A helical minibinder for a Bacteroidota sorting domain protein

The target was a secretion system C-terminal sorting domain-containing protein from Bacteroidota. Its site was a patch of strands and adjoining loops, rich in valine and isoleucine and dotted with lysines.

Target sequence: MKLLYKIFLLAMLPLGFMVQDVKAQNVEQQRTLSTSDKKMIAYPIPANSAVYFKISVALRNEAKTVELVNVIGKTVAIQNINADGNDIVFGGLNQLPEGIYIGVMKNTEGKIIQTTKLMIQH

Starting binder, 88 residues: DEEDEDEEEEKLVEVLILIKRFENGQYPPGISKEEMREIFEKYLEYIKRYLEKRLEEKKDEEKREELEKEYKEQVEKVEKIMEKFLED

Predicted starting complex, target first:
Amino acid sequence: MKLLYKIFLLAMLPLGFMVQDVKAQNVEQQRTLSTSDKKMIAYPIPANSAVYFKISVALRNEAKTVELVNVIGKTVAIQNINADGNDIVFGGLNQLPEGIYIGVMKNTEGKIIQTTKLMIQH
Amino acid sequence: DEEDEDEEEEKLVEVLILIKRFENGQYPPGISKEEMREIFEKYLEYIKRYLEKRLEEKKDEEKREELEKEYKEQVEKVEKIMEKFLED
Repeated sequence: MKLLYKIFLLAMLPLGFMVQDVKAQNVEQQRTLSTSDKKMIAYPIPANSAVYFKISVALRNEAKTVELVNVIGKTVAIQNINADGNDIVFGGLNQLPEGIYIGVMKNTEGKIIQTTKLMIQH
Repeated sequence: DEEDEDEEEEKLVEVLILIKRFENGQYPPGISKEEMREIFEKYLEYIKRYLEKRLEEKKDEEKREELEKEYKEQVEKVEKIMEKFLED
């Protein structure tokens, strides 16, 4: 029993590492299919002059704003989430320094409900 | 060198997201005071490095002053959050 337990632990560790890529994607897909409507995706990555945020229908019911935040933690741009269903766009990115940014989605209470990473490169 | 910068960048993003949640009172369940201190310290270290790199790139004195002001304001905000959370 103790040796069998060790073998299971060793198998679980490498399997957990590999399965994180595949199983996380499969679990994410199943979770996404059941709760899949709560997603925000930034594109393109890297962004040049503009970045778009695709927001699932379910998130649009909760969401109020998306903020573009720099690595210092300062909000450099804000967009309201409209009912029209269009992707959210931040233009004029050539004025911003190259680097990592995050998109921060807040609900009507000001709570952060989604975040996503993006890269700006000119 | 480049692999180190990529790992550091990913850690910065993770810490930045946590700090933004802390600003909104959104804390990980069961986080210890020591873990919180480490997060704050890593964040402050990362934004200091960011500031130093950006100041080397900026020749415009007005833009450098703006960046330093942004940095100081963010550091002050984060330090207040840290003090409040670590308070017994």

All structures and outcomes here came from computation, not from experiment.

At the start, the binder's first helix laid Leu12, Val13, Leu16 and Ile17 against target Val71, Ile102, Thr115 and Lys117, while its second and third helices met the target loop from Val71 to Lys74. Each candidate was made from, and compared with, the best binder so far, called the parent sequence.

Glu10→Met + Ile31→Leu was predicted to boost binding. In the first helix, a salt bridge to target Lys117 gave way to methionine packing, plausibly along the lysine's hydrocarbon stem. Loop residue 31 had no lasting contact in either form. The binder shifted, bringing its Leu67 onto target Ile72, and both changes were kept.

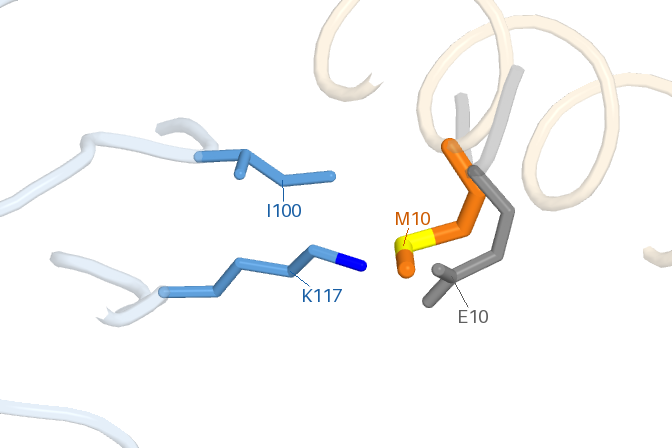
Glu10→Met beside target Ile100 and Lys117, with the old side chain gray, the new one orange and target residues blue. In every panel, a dashed line is a polar contact in that particular model; the text counts only contacts that most of the models share.

Glu70→Asp + Gln74→Met was expected to make little difference. These third-helix positions gave up a salt bridge to target Lys74 and hydrogen bonds to target Asn70 and the Ile72 backbone. New contacts may have compensated, including a hydrogen bond from binder Lys77 to the target Gly73 backbone. The parent sequence stayed.

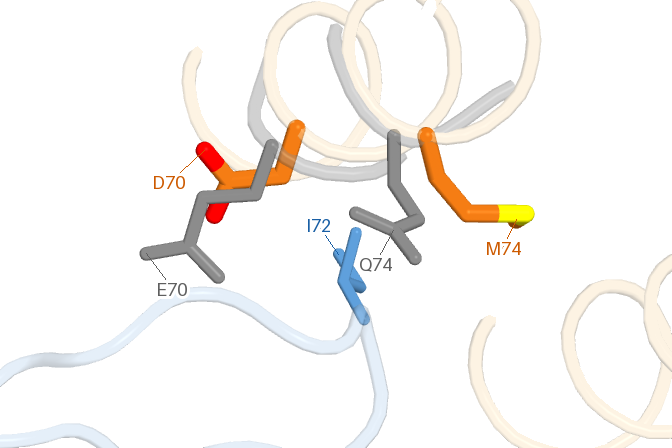
Glu70→Asp + Gln74→Met near target Ile72, with the old binder overlaid on the new pose.

Glu14→Val + Lys20→Ser + Glu70→Asn was predicted to destabilize the complex severely, and no reliable pose emerged. In the parent sequence, the glutamates had paired with target Lys117 and Lys74, while binder Lys20 lay on target Val69 and hydrogen-bonded to the target Gly73 backbone. Losing these together was probably too much.

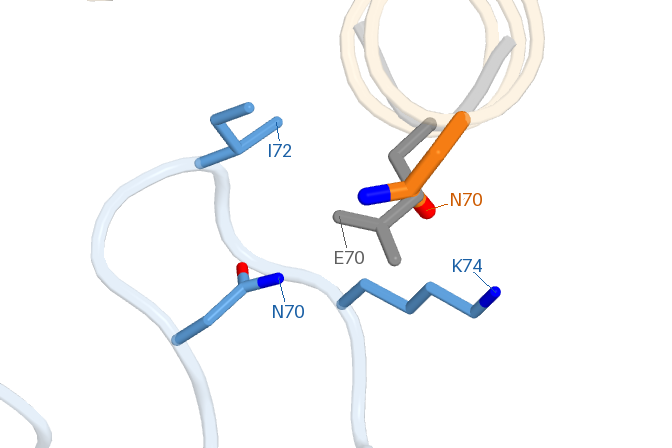
Glu70→Asn, placed on the earlier pose near target Asn70, Ile72 and Lys74.

Leu16→Ala + Lys20→Ser + Leu67→Met was expected to hurt badly. Binder Leu16 had covered target Val71, Gly73 and Ile102, and binder Leu67 had touched target Ile72. The candidate could not be placed with confidence, perhaps because shortening side chains on successive helical turns left that hydrophobic surface uncovered.

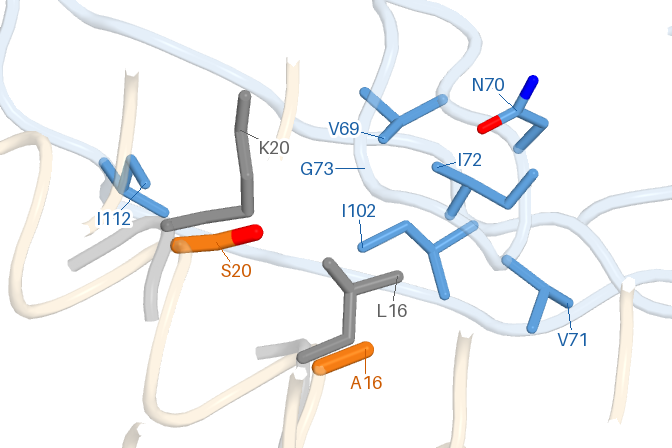
Leu16→Ala + Lys20→Ser on the earlier pose, with target Val69, Val71, Gly73 and Ile102.

Val13→Ala + Pro29→Lys + Asp60→Ser was predicted to stabilize the complex. Valine had rested on target Ile100 and Lys117, which alanine only grazed, and binder Glu14 gained packing against that lysine. A smaller residue may have eased the fit, though the loop changes at 29 and 60 could have contributed without steady target contact. All three were carried forward.

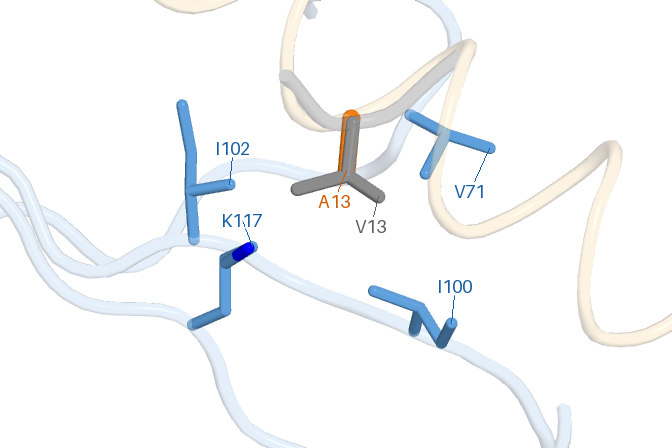
Val13→Ala among target Val71, Ile100, Ile102 and Lys117, with the old binder overlaid on the new pose.

Glu9→Val + Leu16→Tyr + Glu70→Asp was predicted to diminish binding sharply. Valine could not keep glutamate's hydrogen bond to the target Ile100 backbone. Tyrosine left target Val71 and Ile102 for Val69, Val104 and Ile112, and binder Met10 lost its packing. The ring may have been too bulky for leucine's place.

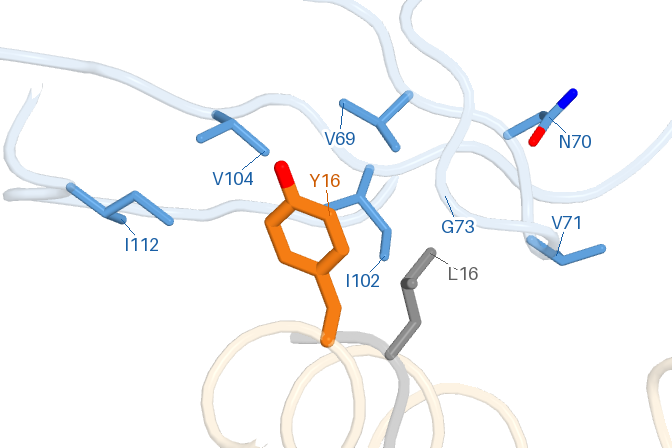
Leu16→Tyr with target Val69, Val71, Ile102, Val104 and Ile112.

Tyr50→Trp + Gln74→Met was expected to hurt. Tryptophan, in the second helix, still covered target Val71 and Ile72, but methionine lost glutamine's hydrogen bond to the target Ile72 backbone. As the binder moved, its Glu9 also lost the bond to the target Ile100 backbone, so poorer polar anchoring was a possible cause.

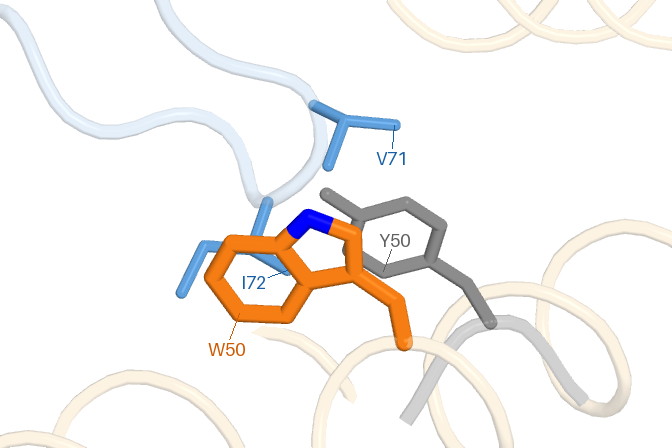
Tyr50→Trp against target Val71 and Ile72.

Glu14→Asp + Leu16→Ile + Tyr50→Pro was predicted to destabilize the complex. Aspartate kept the salt bridge to target Lys117, and isoleucine retained leucine's partners. Proline held target Val71 but no longer reached Ile72, and it generally strains a helix. Binder Glu9 again lost its backbone hydrogen bond in a shifted pose.

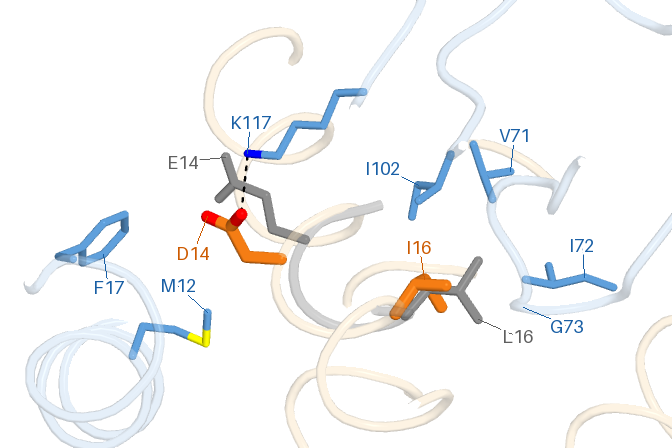
Leu16→Ile + Glu14→Asp near target Val71, Ile102 and Lys117, with the old binder overlaid on the new pose.

Leu16→Asn + Gln74→Ser was predicted to diminish binding greatly. Serine preserved the hydrogen bond to the target Ile72 backbone. Asparagine found one to the target Val71 backbone but gave up packing on target Val71 and Ile102, and binder Ile17 came off target Thr115. The new polar contact apparently could not repay the lost hydrophobic burial.

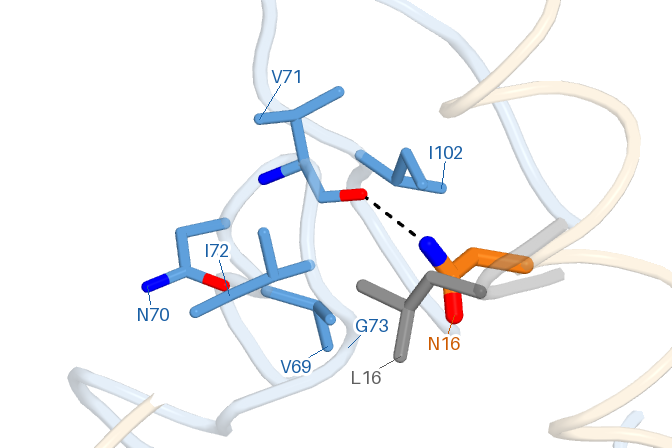
Leu16→Asn beside target Val71, Ile72, Gly73 and Ile102.

Leu12→Ala + Glu14→Asp + Glu70→Asp was expected to help. Alanine largely withdrew from target Val71, while the aspartates kept the salt bridges to target Lys117 and Lys74. The binder resettled, with its Ala13 against target Ile100 and its Glu9 reaching target Met119. Shorter side chains may have let it sit closer, although no single change could be credited. This became the parent sequence.

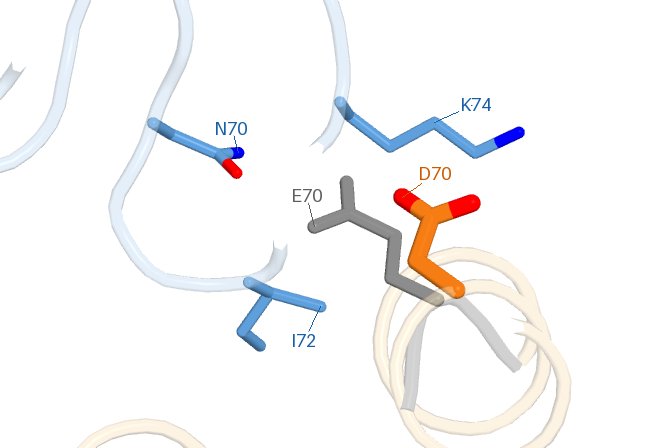
Glu70→Asp with target Asn70, Ile72 and Lys74.

Asp6→Leu + Tyr50→Trp + Lys77→Arg was predicted to leave binding about the same. Leucine gained contacts with Ile7 and Phe8 near the target's N terminus, outside the main site. Tryptophan covered target Val71 and Ile72 as tyrosine had, and binder position 77 remained unengaged. The changes were not adopted.

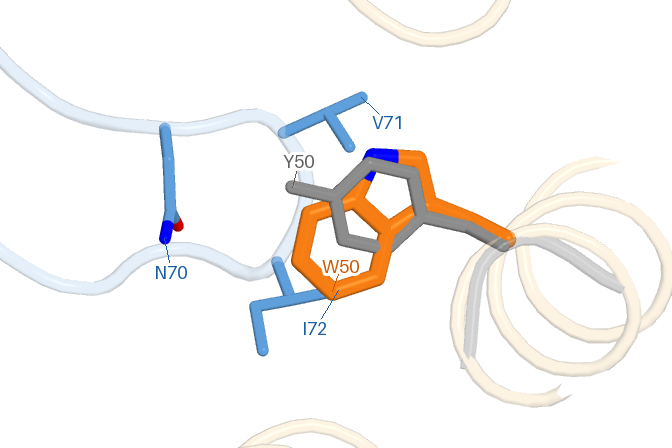
Tyr50→Trp near target Asn70, Val71 and Ile72, with the old binder overlaid on the new pose.

Glu9→Arg + Tyr46→Leu + Tyr71→Phe was expected to hurt a great deal. Arginine still touched target Ile100 but lost the hydrogen bond to its backbone and the contact with target Met119, while bringing positive charge to a lysine-rich site. Binder position 46 let go of target Val71. Either ring at binder position 71 merely brushed target Ile72, making the other changes likelier causes.

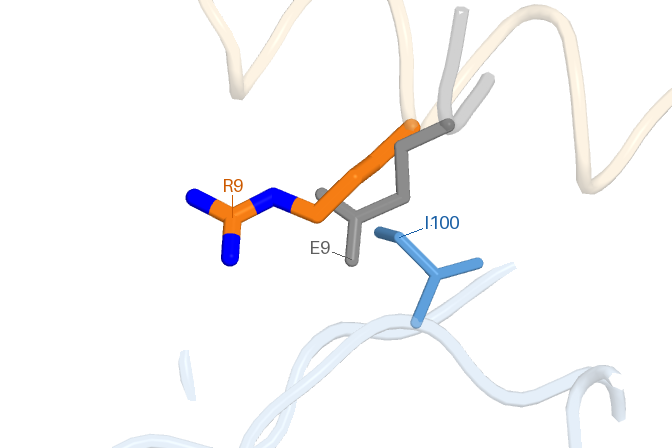
Glu9→Arg at target Ile100, with the old binder overlaid on the new pose.

Glu9→Ser + Leu16→Asp + Asn24→His was predicted to destabilize the complex strongly, leaving no trustworthy arrangement to inspect. A carboxylate between target Val71 and Ile102 would probably be costly to bury. The candidate also replaced the side chains that had hydrogen-bonded to the target backbone at Ile100 and Gly110.

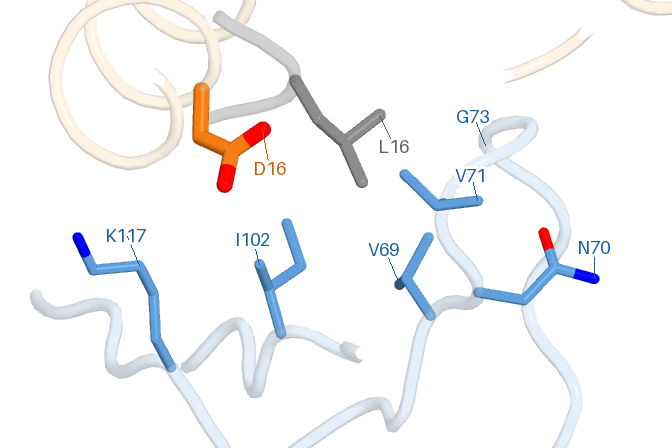
Leu16→Asp on the earlier pose, near target Val71, Gly73 and Ile102.

Met10→Glu + Asp14→Asn + Asn24→Lys was expected to be roughly neutral. The salt bridge to target Lys117 moved from binder position 14 to 10, with the new asparagine hydrogen-bonding to the same lysine. Binder Lys24 lost the bond to target Gly110 and approached the like charge of target Lys106, perhaps offset by binder Arg21 bonding to the target Ile112 backbone. The parent sequence was retained.

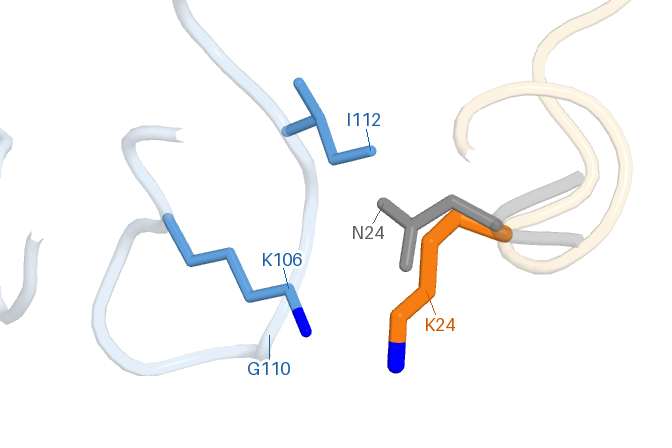
Asn24→Lys near target Lys106, Gly110 and Ile112, with the old binder overlaid on the new pose.

Leu16→Gln + Tyr46→Leu + Tyr50→Ile was predicted to diminish binding severely. All three original side chains had packed against target Val71. With the pose now uncertain, one could only infer that a polar amide and two smaller side chains failed to enclose that valine.

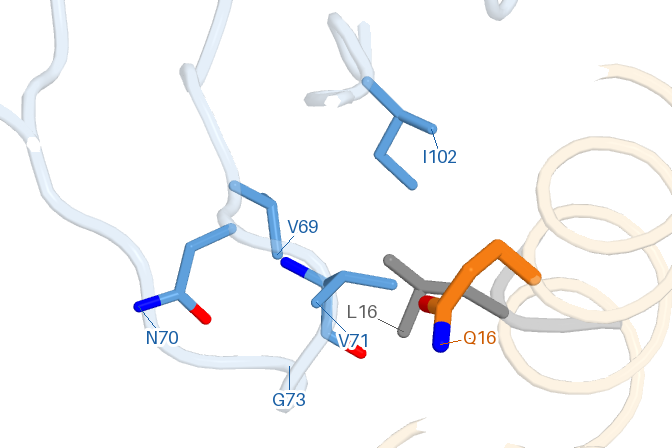
Leu16→Gln on the earlier pose, beside target Val69, Val71 and Ile102.

Ala13→Val + Leu16→Gln + Ile47→Trp was expected to hurt greatly, and gave no dependable pose. Glutamine again put a polar group where leucine had met target Val71 and Ile102. The larger residues at 13 and 47 may also have crowded target Ile100 and Ile72, which their predecessors had touched.

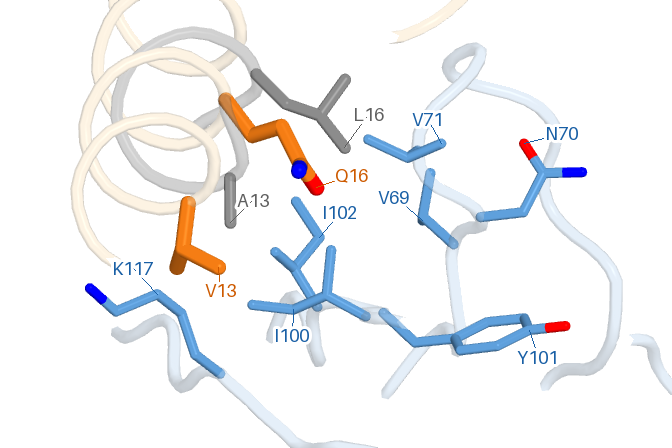
Leu16→Gln + Ala13→Val on the earlier pose, with target Val71, Ile100, Ile102 and Lys117.

Asp4→Gln + Glu83→Lys was predicted to leave the complex essentially unaffected. Neither position, in the first and third helices respectively, engaged the target steadily before or after. Removing negative charge there seemed to matter little, and the parent sequence stood.

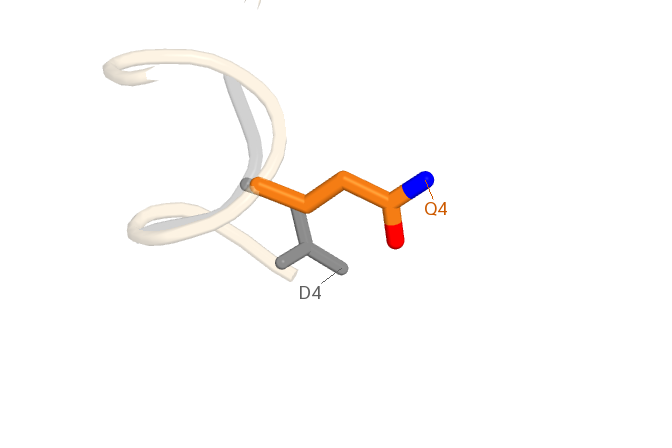
Asp4→Gln, with no target residue near enough to draw.

Asp14→Glu + Lys20→Phe + Asp70→Glu was predicted to destabilize the complex markedly. Both glutamates kept their salt bridges. Phenylalanine packed on target Val69, Val104 and Ile112 but could not hydrogen-bond to the target Gly73 backbone. Binder Leu16 slipped off target Ile102 and binder Ile17 off target Thr115, suggesting that the ring pulled the first helix out of place.

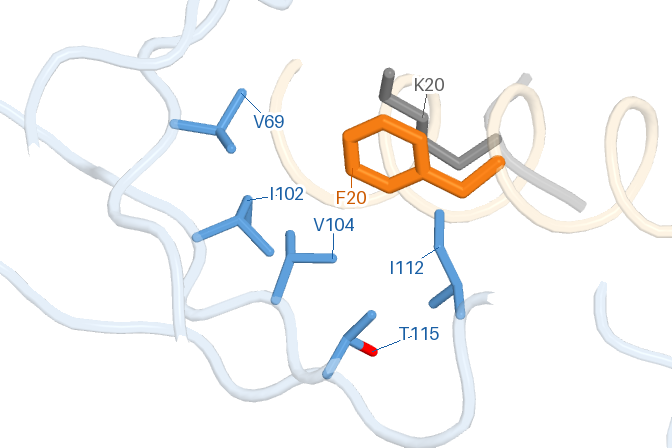
Lys20→Phe near target Val69, Val104 and Ile112, with the old binder overlaid on the new pose.

Asp14→Met + Leu16→Tyr + Tyr50→Glu was expected to hurt severely, with no convincing placement of the binder. It removed the acid paired with target Lys117, enlarged the residue facing target Ile102, and put a charge where a ring had covered target Val71 and Ile72. Any of these could have contributed.

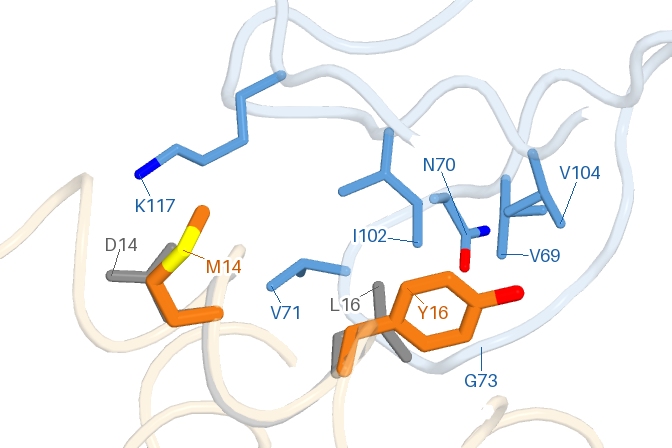
Leu16→Tyr + Asp14→Met on the earlier pose, with target Val71, Ile102 and Lys117.

The best design therefore carried Glu10→Met + Leu12→Ala + Val13→Ala + Glu14→Asp + Pro29→Lys + Ile31→Leu + Asp60→Ser + Glu70→Asp. It was predicted to bind far better than the starting binder, through a confidently modelled interface.

Final binder: DEEDEDEEEMKAADVLILIKRFENGQYPKGLSKEEMREIFEKYLEYIKRYLEKRLEEKKSEEKREELEKDYKEQVEKVEKIMEKFLED

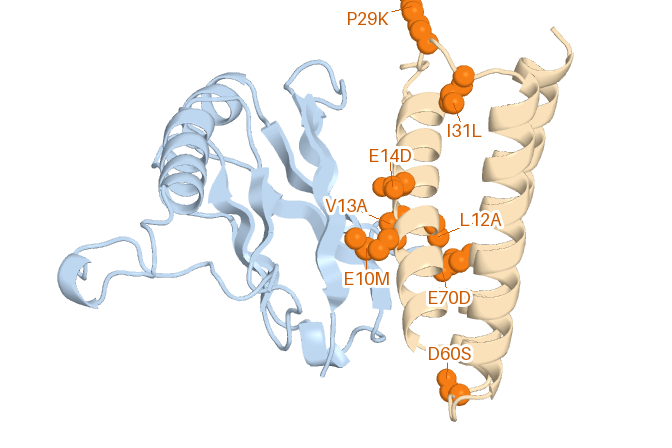
The final complex, with the target pale blue, the binder pale orange and side chains that differ from the start as orange spheres.

Although changes always came in groups, the predictions favored a consistent pattern. At its center was a medium-sized aliphatic residue, binder Leu16, on target Val71 and Ile102. Every candidate that replaced it fared worse, the one with isoleucine least so. Around it, the favored binder had alanines at 12 and 13, Ile17 on the target strands, and Tyr46, Ile47 and an aromatic residue at 50 covering target Val71 and Ile72.

The predictions also favored side chains that hydrogen-bonded to the target backbone, especially binder Glu9 to target Ile100 and binder Lys20 to target Gly73. Acidic residues suited target Lys117 and Lys74, with some latitude in length and placement. They argued against polar, charged, tiny or aromatic residues at binder position 16, against proline or charge at 50, and against trading the hydrogen bonds of 9 and 20 for hydrophobic contact.